# Designing a minibinder against a MobC family relaxosome protein

The target is a MobC family plasmid mobilization relaxosome protein from Gordonia.

Target sequence: MSAKSSIIHVRVKDDERAAVDEIRDFYSAKDASAAIRHAIKLTHRYVKKQRAKGEVGNPVREEPRSRPVRSESARWASLLTQSTASINRVGNNANQIARRVNSGEVVELQEFVAELRELVAQIQAGVHEHLQS

Starting binder sequence: MMTLEERVEKAIELSESLDVDELKELLQEWLSILSEGIDIFEENLSIQFLYDFLYIYRLFSDFAESFKEKVEEEEEEEEEE

Co-folded model of the target and the binder:
């Protein structure tokens, strides 16, 4: 059996190359190939877990619920709760804009884009603040 | 390379089997998806991209509400103990 290995040729964009470099640094990989192999292994493990969960249908995970780890999950939930009203408002505005445009109205989309960017920036700032603390 | 739509589909699957220990990574992935969607929408400013973004945005809103409900349920169980 001589077909134990194979080569996959992949063209990468500049931002994809930067992502490989970040992965390489995170795992202390020797080169880009090692970084890619680590990413493949982690993603494959994740896919296997998801298939098993779908077949079992009711995985049991109780251990971290009653520990200090709960406070970190509660902080992430609080971030999403603070954002929920804004998320729903933006979604409702987007639905109205889509209906108006679909019915033939001329609508300026630039203000809506600015609103979307502000929402994402607020949530990202909250995520950044939680990671710093 | 995964397309934005493929990333959304994967994020939906992950959200359905939410693991609290993996929650931070999932939230970061959703925020990355939203940010990329907004960048694409801003560059193309068309009704078609608005529809695509609305789909992604609604899925994120559903995830946020499901996660909030899950955390609230877990807090109630701990208080009753």

Every structure here is computed, and every binding outcome is inferred from those structures rather than measured.

## E42→M + F53→E + F63→R

The variant E42→M + F53→E + F63→R is expected to be a weaker binder than the starting design. Originally, binder E42 forms a salt bridge with target R117, while F53 and F63 rest against target L116 and L80. The variant has no reliable modelled placement. Losing an ion pair and putting charges against leucines are both plausible costs, but they cannot be separated here.

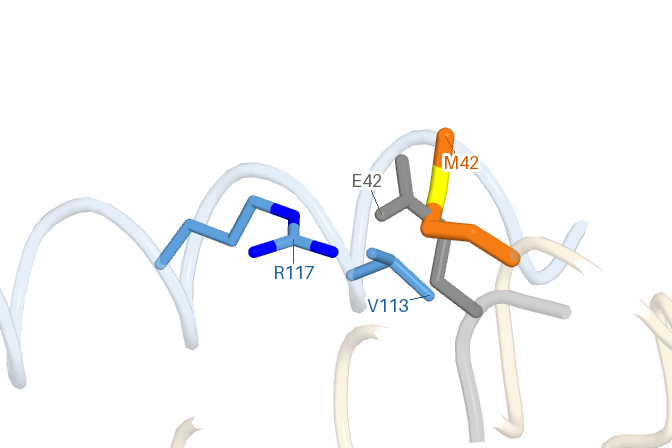
E42→M near target V113 and R117, overlaid on the earlier pose, with the old side chain gray, the new one orange and target residues blue. Only one of the repeated predictions is pictured each time, with dashes for its possible hydrogen bonds; a bond that most other predictions lack is treated as absent in the text.

## K10→M + F53→K + Y57→F

Together, K10→M + F53→K + Y57→F are predicted to impair binding. Binder K10 has no steady target contact, whereas F53 meets target L116 and Y57 hydrogen-bonds to the backbone of target I87. The substitutions remove that hydroxyl and again put a charge at position 53, and the resulting complex is uncertain. Either change could contribute.

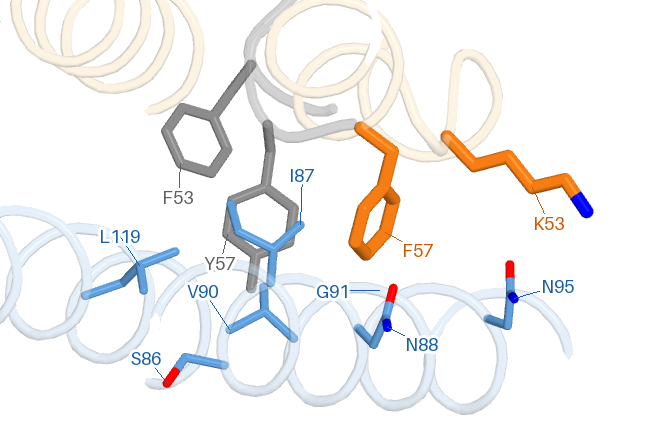
Y57→F and F53→K, with target residues including I87, V90, G91 and L119.

## A64→R

On its own, A64→R is expected to give a weaker binder. The binder's alanine lies against target L80, and with arginine no dependable arrangement emerges. A long, charged side chain probably suits this nonpolar contact poorly.

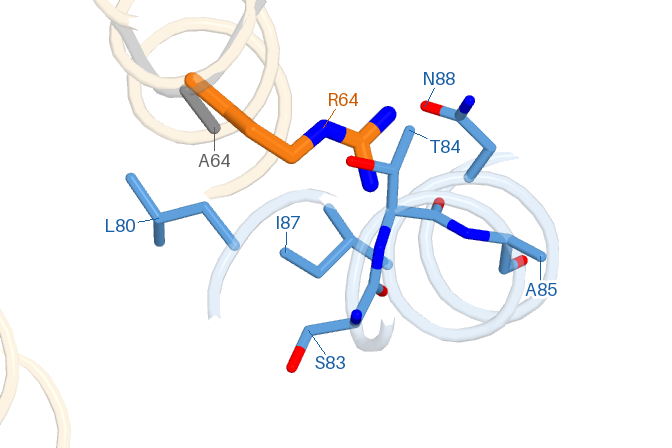
A64→R overlaid on the earlier pose, near target L80, T84 and I87.

## E42→P + I47→Y + F67→T

Weaker binding is predicted for E42→P + I47→Y + F67→T. In the starting binder, E42 pairs with target R117, I47 touches target A98 and V101, and F67 covers target W76, A77 and L80. The new contacts cannot be assigned reliably. Proline may disturb helix 2, tyrosine may crowd its neighbours, and threonine offers much less nonpolar surface than phenylalanine.

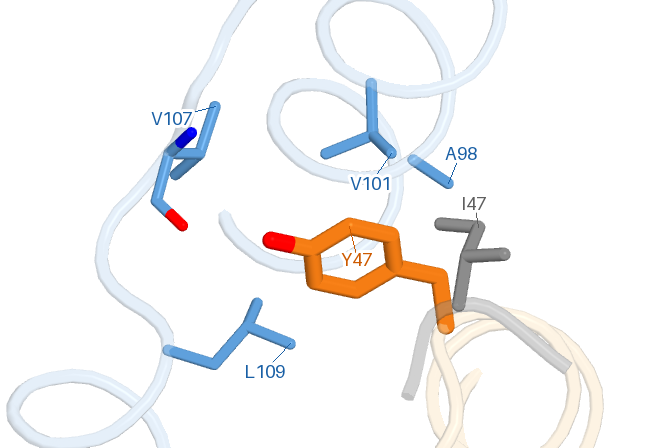
I47→Y overlaid on the earlier pose, with target A98, V101, V107 and L109.

## L14→Y

The substitution L14→Y is predicted to impair binding. Binder L14 sits in helix 1 without a steady target contact, yet the variant cannot be placed with confidence. Contacts do not explain the result, though the larger ring might disturb the binder's own packing.

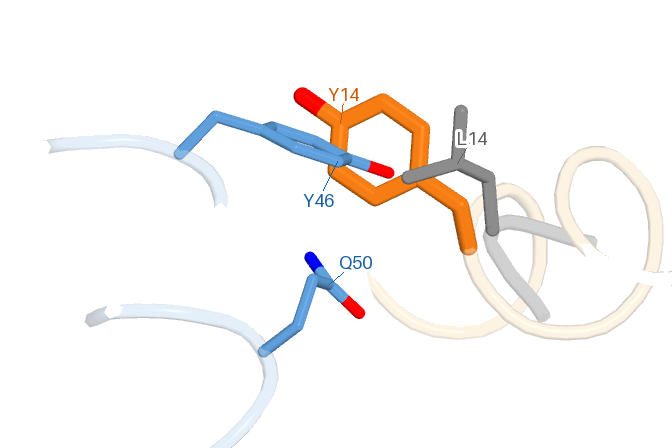
L14→Y overlaid on the earlier pose, with target Y46 and Q50.

## L50→F

With L50→F, the design is expected to be a much stronger binder. In binder helix 3, leucine touches target I97, A98 and F112. Phenylalanine keeps these partners and also reaches target L109, which suggests that its broad ring fills the hydrophobic space between the target's helices more completely.

Contacts shift elsewhere too. Binder Q28 gains target V127 and binder Y57 gains target L116, while the contacts of binder K24, L27 and L45 with target L131, W76 and L109, respectively, lapse. This variant becomes the working design.

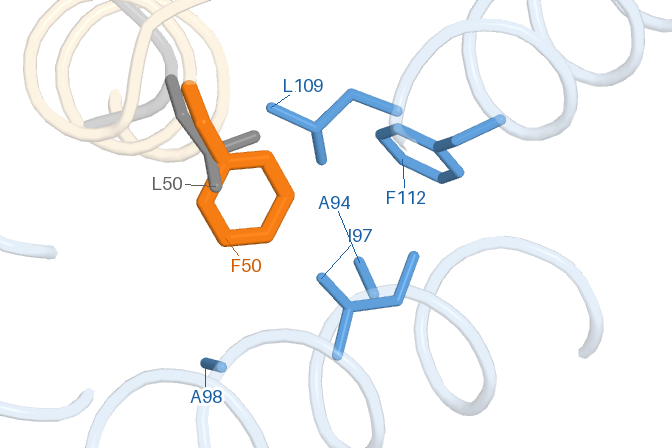
L50→F among target A94, I97, A98, L109 and F112, with the old binder overlaid on the new pose.

## A64→I + E74→L + E77→N

Predicted binding is about level with the working design after A64→I + E74→L + E77→N. Binder A64 only grazes the target, whereas isoleucine settles against target L80 and I87. Position 74 stays marginal, and N77 gives up a salt bridge to target R65. Gains and losses may cancel, but position 64 appears to accept a larger nonpolar group. The substitutions are not retained.

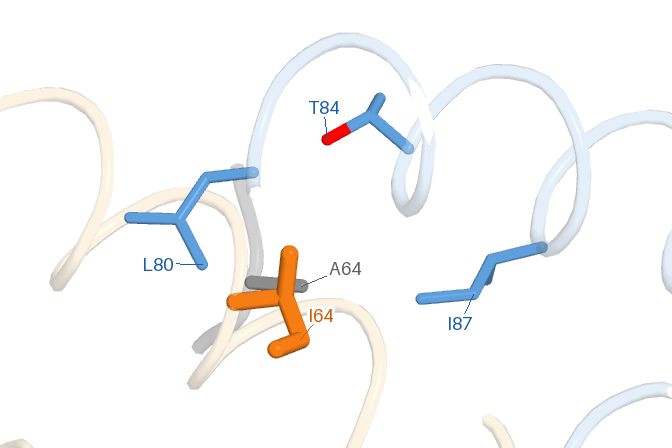
A64→I beside target L80, T84 and I87.

## I38→W

I38→W is predicted to impair binding severely. The isoleucine, in binder helix 2, fits against target L116 and R117, and with tryptophan the complex loses its well-defined arrangement. Hydrophobicity alone seems insufficient: the site probably favors a compact aliphatic shape.

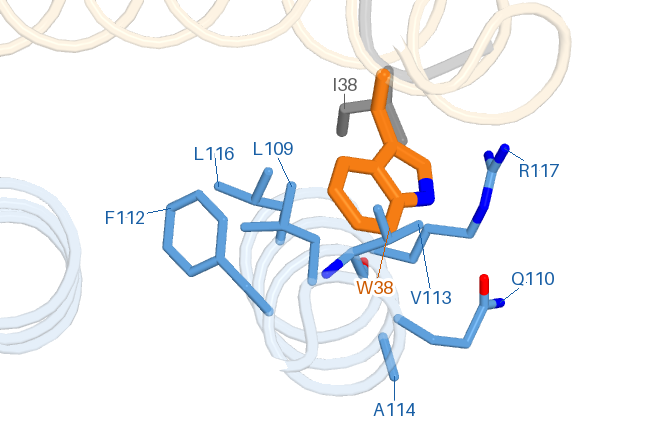
I38→W overlaid on the earlier pose, with target residues including V113, L116 and R117.

## Y51→F

Little change in binding is expected from Y51→F. The binder's tyrosine hydrogen-bonds to target N102, while phenylalanine leans on target A98 and V101 instead. Nonpolar contact may compensate for the missing hydroxyl. The working design keeps tyrosine.

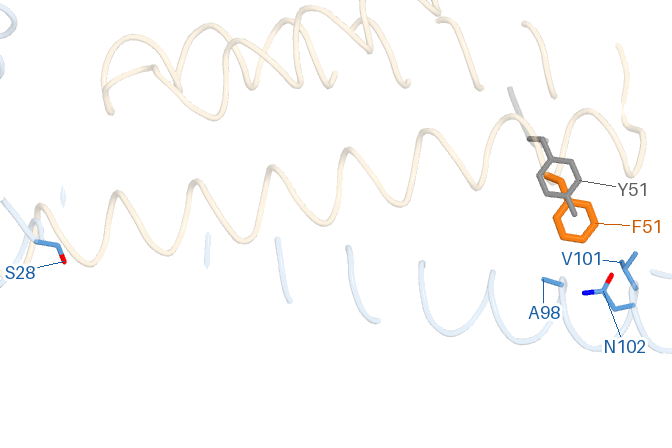
Y51→F with target S28, A98, V101 and N102.

## K24→R + E78→K + E80→A

The combination K24→R + E78→K + E80→A leaves predicted binding essentially unchanged. Like lysine, binder R24 pairs with target E72 and lies against target W76. Near the binder's C terminus, position 78 loses a hydrogen bond to target S73 and position 80 loses a salt bridge to target R61. These outlying polar contacts seem to add little, and the variant is set aside.

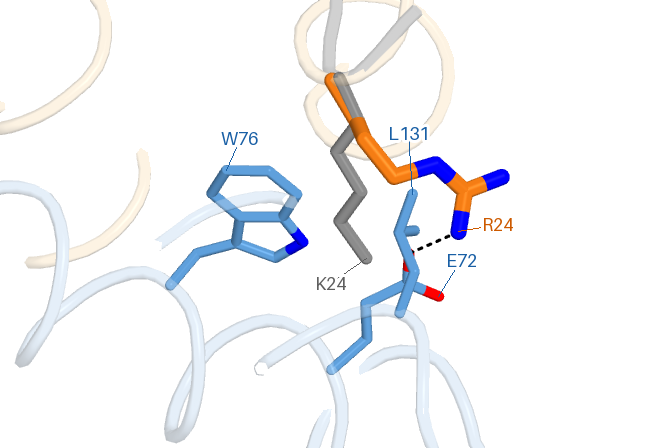
K24→R with target E72, W76 and L131.

## Q28→I + L31→Y + F41→N

A far weaker binder is expected from Q28→I + L31→Y + F41→N. All three positions line binder helix 2: Q28 meets target V127 and L131, L31 meets target I123 and Q124, and F41 nestles among target L109, F112, V113 and L116. The variant has no trustworthy pose. A polar asparagine in that hydrophobic cluster is a likely liability, although crowding by tyrosine or the change at position 28 could also matter.

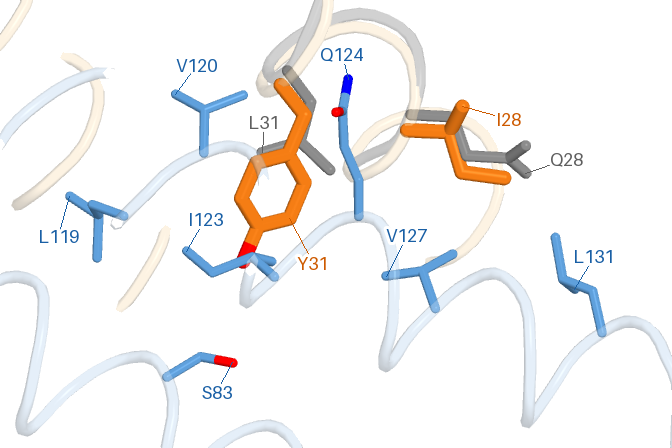
L31→Y and Q28→I overlaid on the earlier pose, near target I123, Q124, V127 and L131.

## E42→D

With E42→D, the design is expected to bind about as well as before. Although one methylene shorter, the binder's aspartate preserves both the contact with target V113 and the salt bridge to target R117. Either acid apparently reaches its partner, and E42 stays.

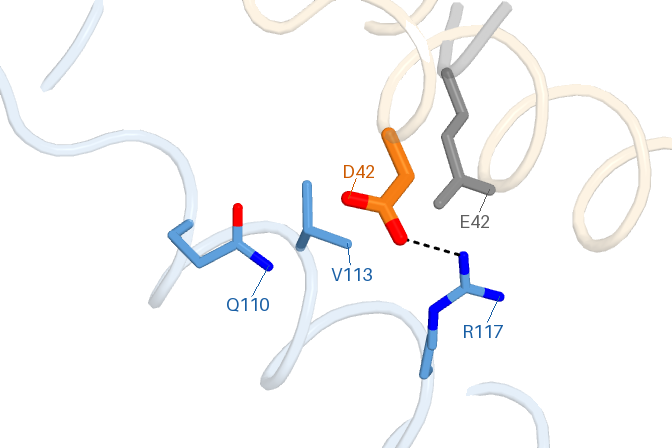
E42→D beside target Q110, V113 and R117.

## I38→F + I47→K + Y55→V

The set I38→F + I47→K + Y55→V is predicted to impair binding greatly. Beforehand, binder I38 contacts target L116 and R117, I47 contacts target V101, and Y55 only skims the target. Afterwards the binder's placement is uncertain. An aromatic ring at position 38 recalls the tryptophan variant, but lysine also brings charge to a nonpolar contact, so no single substitution can be blamed.

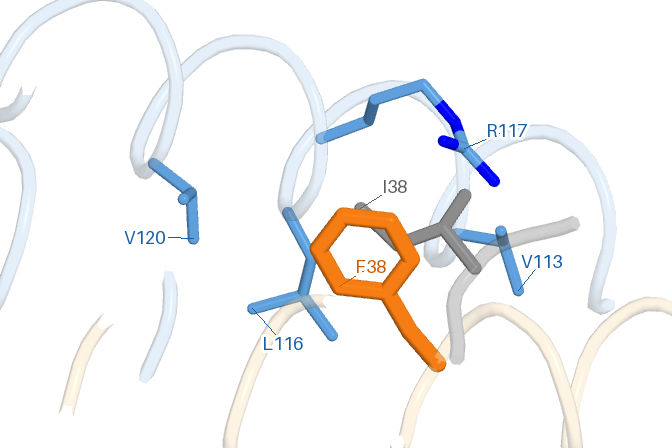
I38→F with target V113, L116, R117 and V120.

## E65→K

The charge reversal E65→K has no appreciable effect on predicted binding. Both binder side chains merely brush target T84 and N88. With such light contact to uncharged partners, the sign of the charge probably matters little. Glutamate is kept.

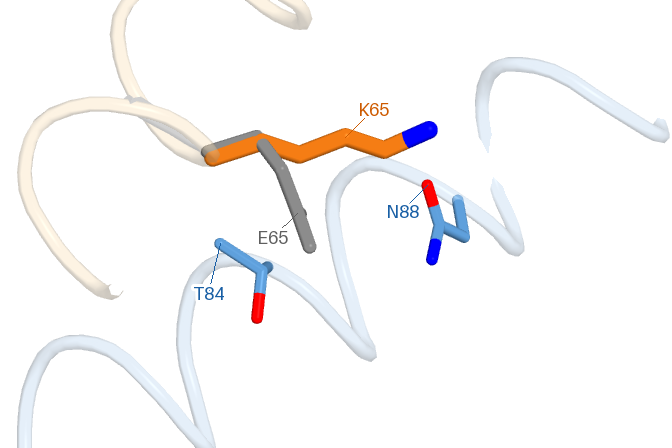
E65→K near target T84 and N88, with the old binder overlaid on the new pose.

## D21→E + L23→G + G37→A

The variant D21→E + L23→G + G37→A is expected to be a stronger binder. Direct contacts do not explain why: binder position 21 remains near the like charge of target E72, and positions 23 and 37 have no steady target contact before or after.

Elsewhere, binder L45 regains target L109, F53 gains target F112, and E65 forms a hydrogen bond to target N88, while binder L54 and E73 lose contacts with target A94 and K49. Alanine might stabilize helix 2 and adjust its seating, but no variant isolates that effect. All three substitutions join F50 in the working design.

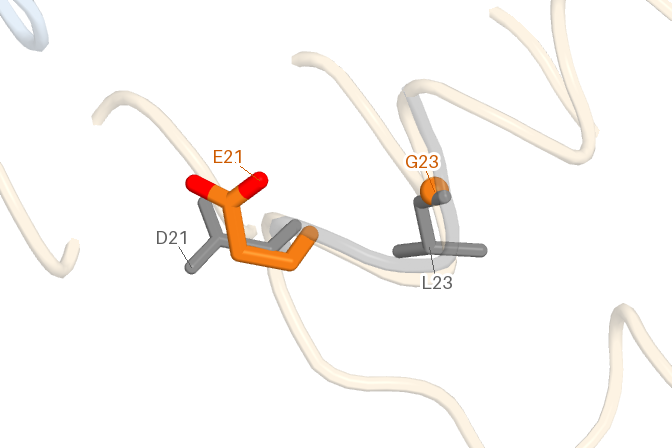
D21→E and L23→G, with no target residue near enough to be drawn.

## F41→L + L45→K + Y57→F

Binding is predicted to hold steady with F41→L + L45→K + Y57→F. Binder L41 keeps target F112 and V113 but no longer reaches target L109 or L116, and K45 makes only glancing contact from the loop. Binder F57 loses the hydrogen bond to the backbone of target I87, yet retains its hydrophobic neighbours and adds target G91.

New contacts from binder L31 to target V120 and from binder F60 to target I123 may offset the losses. The tolerance of F57 here points toward F53→K as the likelier problem in the earlier combination. The working design is unchanged.

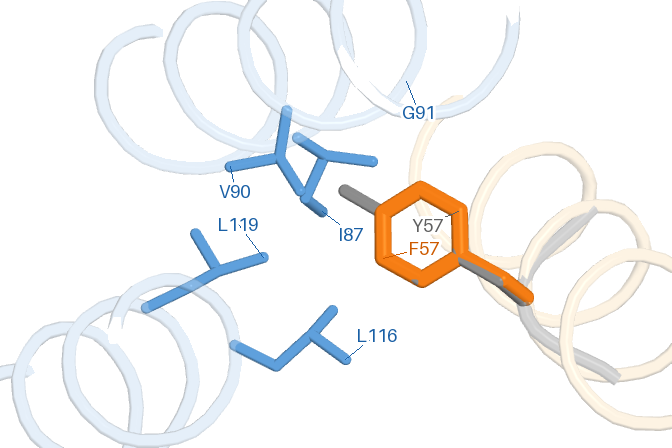
Y57→F among target I87, V90, G91, L116 and L119, with the old binder overlaid on the new pose.

## L31→F + I38→E + E74→Q

With L31→F + I38→E + E74→Q, a much weaker binder is expected. In the working design, L31 adjoins target I123 and Q124, I38 adjoins target L116 and R117, and E74 hydrogen-bonds to target S73. No convincing complex is modelled for the variant. Despite the nearby arginine, glutamate may be a poor replacement for isoleucine's nonpolar surface, and extra bulk at position 31 could add to the cost.

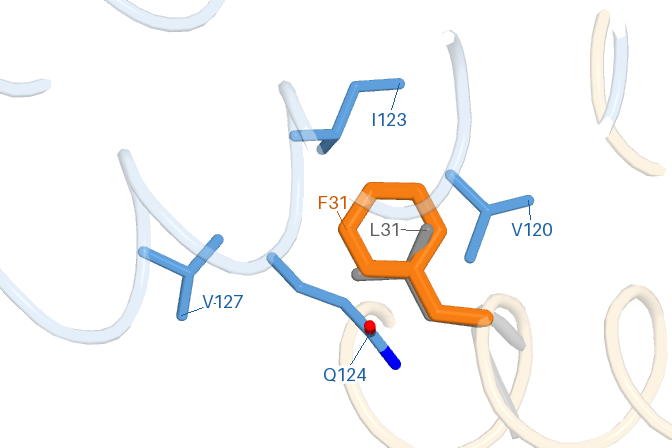
L31→F overlaid on the earlier pose, with target V120, I123, Q124 and V127.

## E42→D in the updated working design

Repeated in this background, E42→D again leaves predicted binding about the same. Binder D42 still touches target V113 and pairs with target R117, supporting the inference that the acid's exact length is unimportant. It is not carried forward.

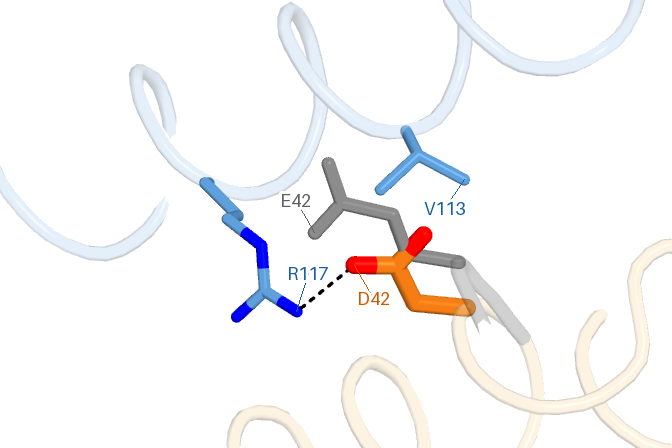
E42→D with target V113 and R117.

## S61→A

S61→A is expected to yield a comparable binder. The binder's serine lightly touches target I87 and N88, and alanine grazes only the former. Binder E65 loses its contacts with target T84 and N88, and L45 loses target L109, so these interactions appear dispensable. Serine remains.

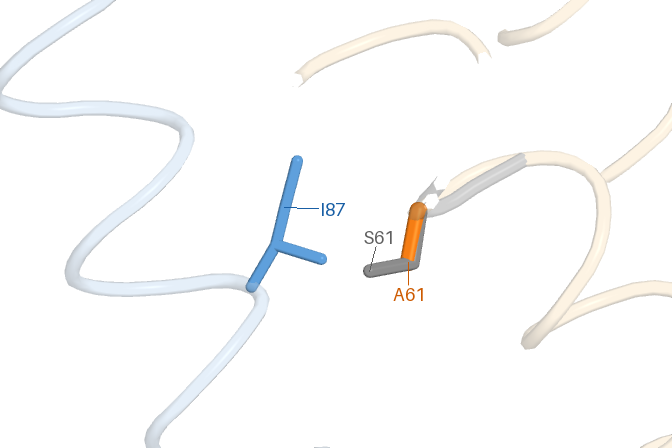
S61→A beside target I87, with the old binder overlaid on the new pose.

## The final design: D21→E + L23→G + G37→A + L50→F

The best design combines L50→F with D21→E + L23→G + G37→A. Its interface is modelled with confidence, and it is expected to be a much stronger binder than the starting design.

Final binder sequence: MMTLEERVEKAIELSESLDVEEGKELLQEWLSILSEAIDIFEENLSIQFFYDFLYIYRLFSDFAESFKEKVEEEEEEEEEE

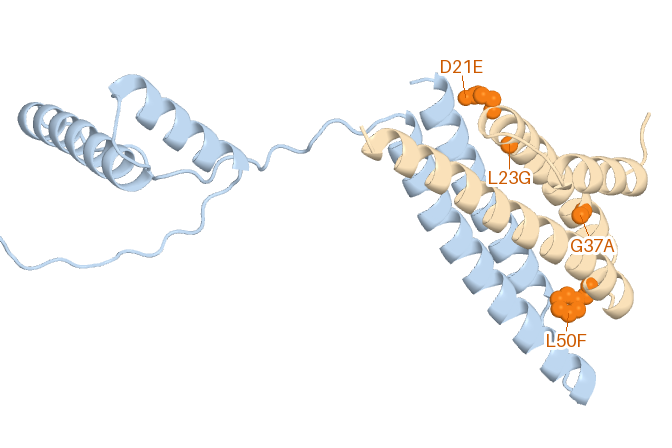
The whole final complex, with the target pale blue, the binder pale orange and side chains that differ from the start as orange spheres.

## What this target wants from a binder

The predictions favor a continuous hydrophobic face on binder helices 2 and 3. The clearest preference is for phenylalanine at position 50, against target I97, A98, L109 and F112. Position 38 favors a compact aliphatic residue, isoleucine, beside target L116. Binder L31, F41, I47, F53, Y57 and F67 extend this face, although their roles are inferred from contacts and combined substitutions. Leucine at 41 and phenylalanine at 57 are tolerated in combination, and phenylalanine at 51 on its own.

Around this core, the models pair binder acids at 39 and 42 with target R117, and a base at 24 with target E72. Conservative exchanges at 24 and 42 are accommodated, as are several changes in the acidic C terminus. Binder E21, G23 and A37 are favored as a group, probably through indirect effects.

The predictions argue against large rings or an acid at binder position 38, arginine at 64 and tyrosine at 14. They also disfavor combinations that put proline in helix 2, or charged or polar side chains in place of the hydrophobic residues at 41, 47, 53, 63 and 67.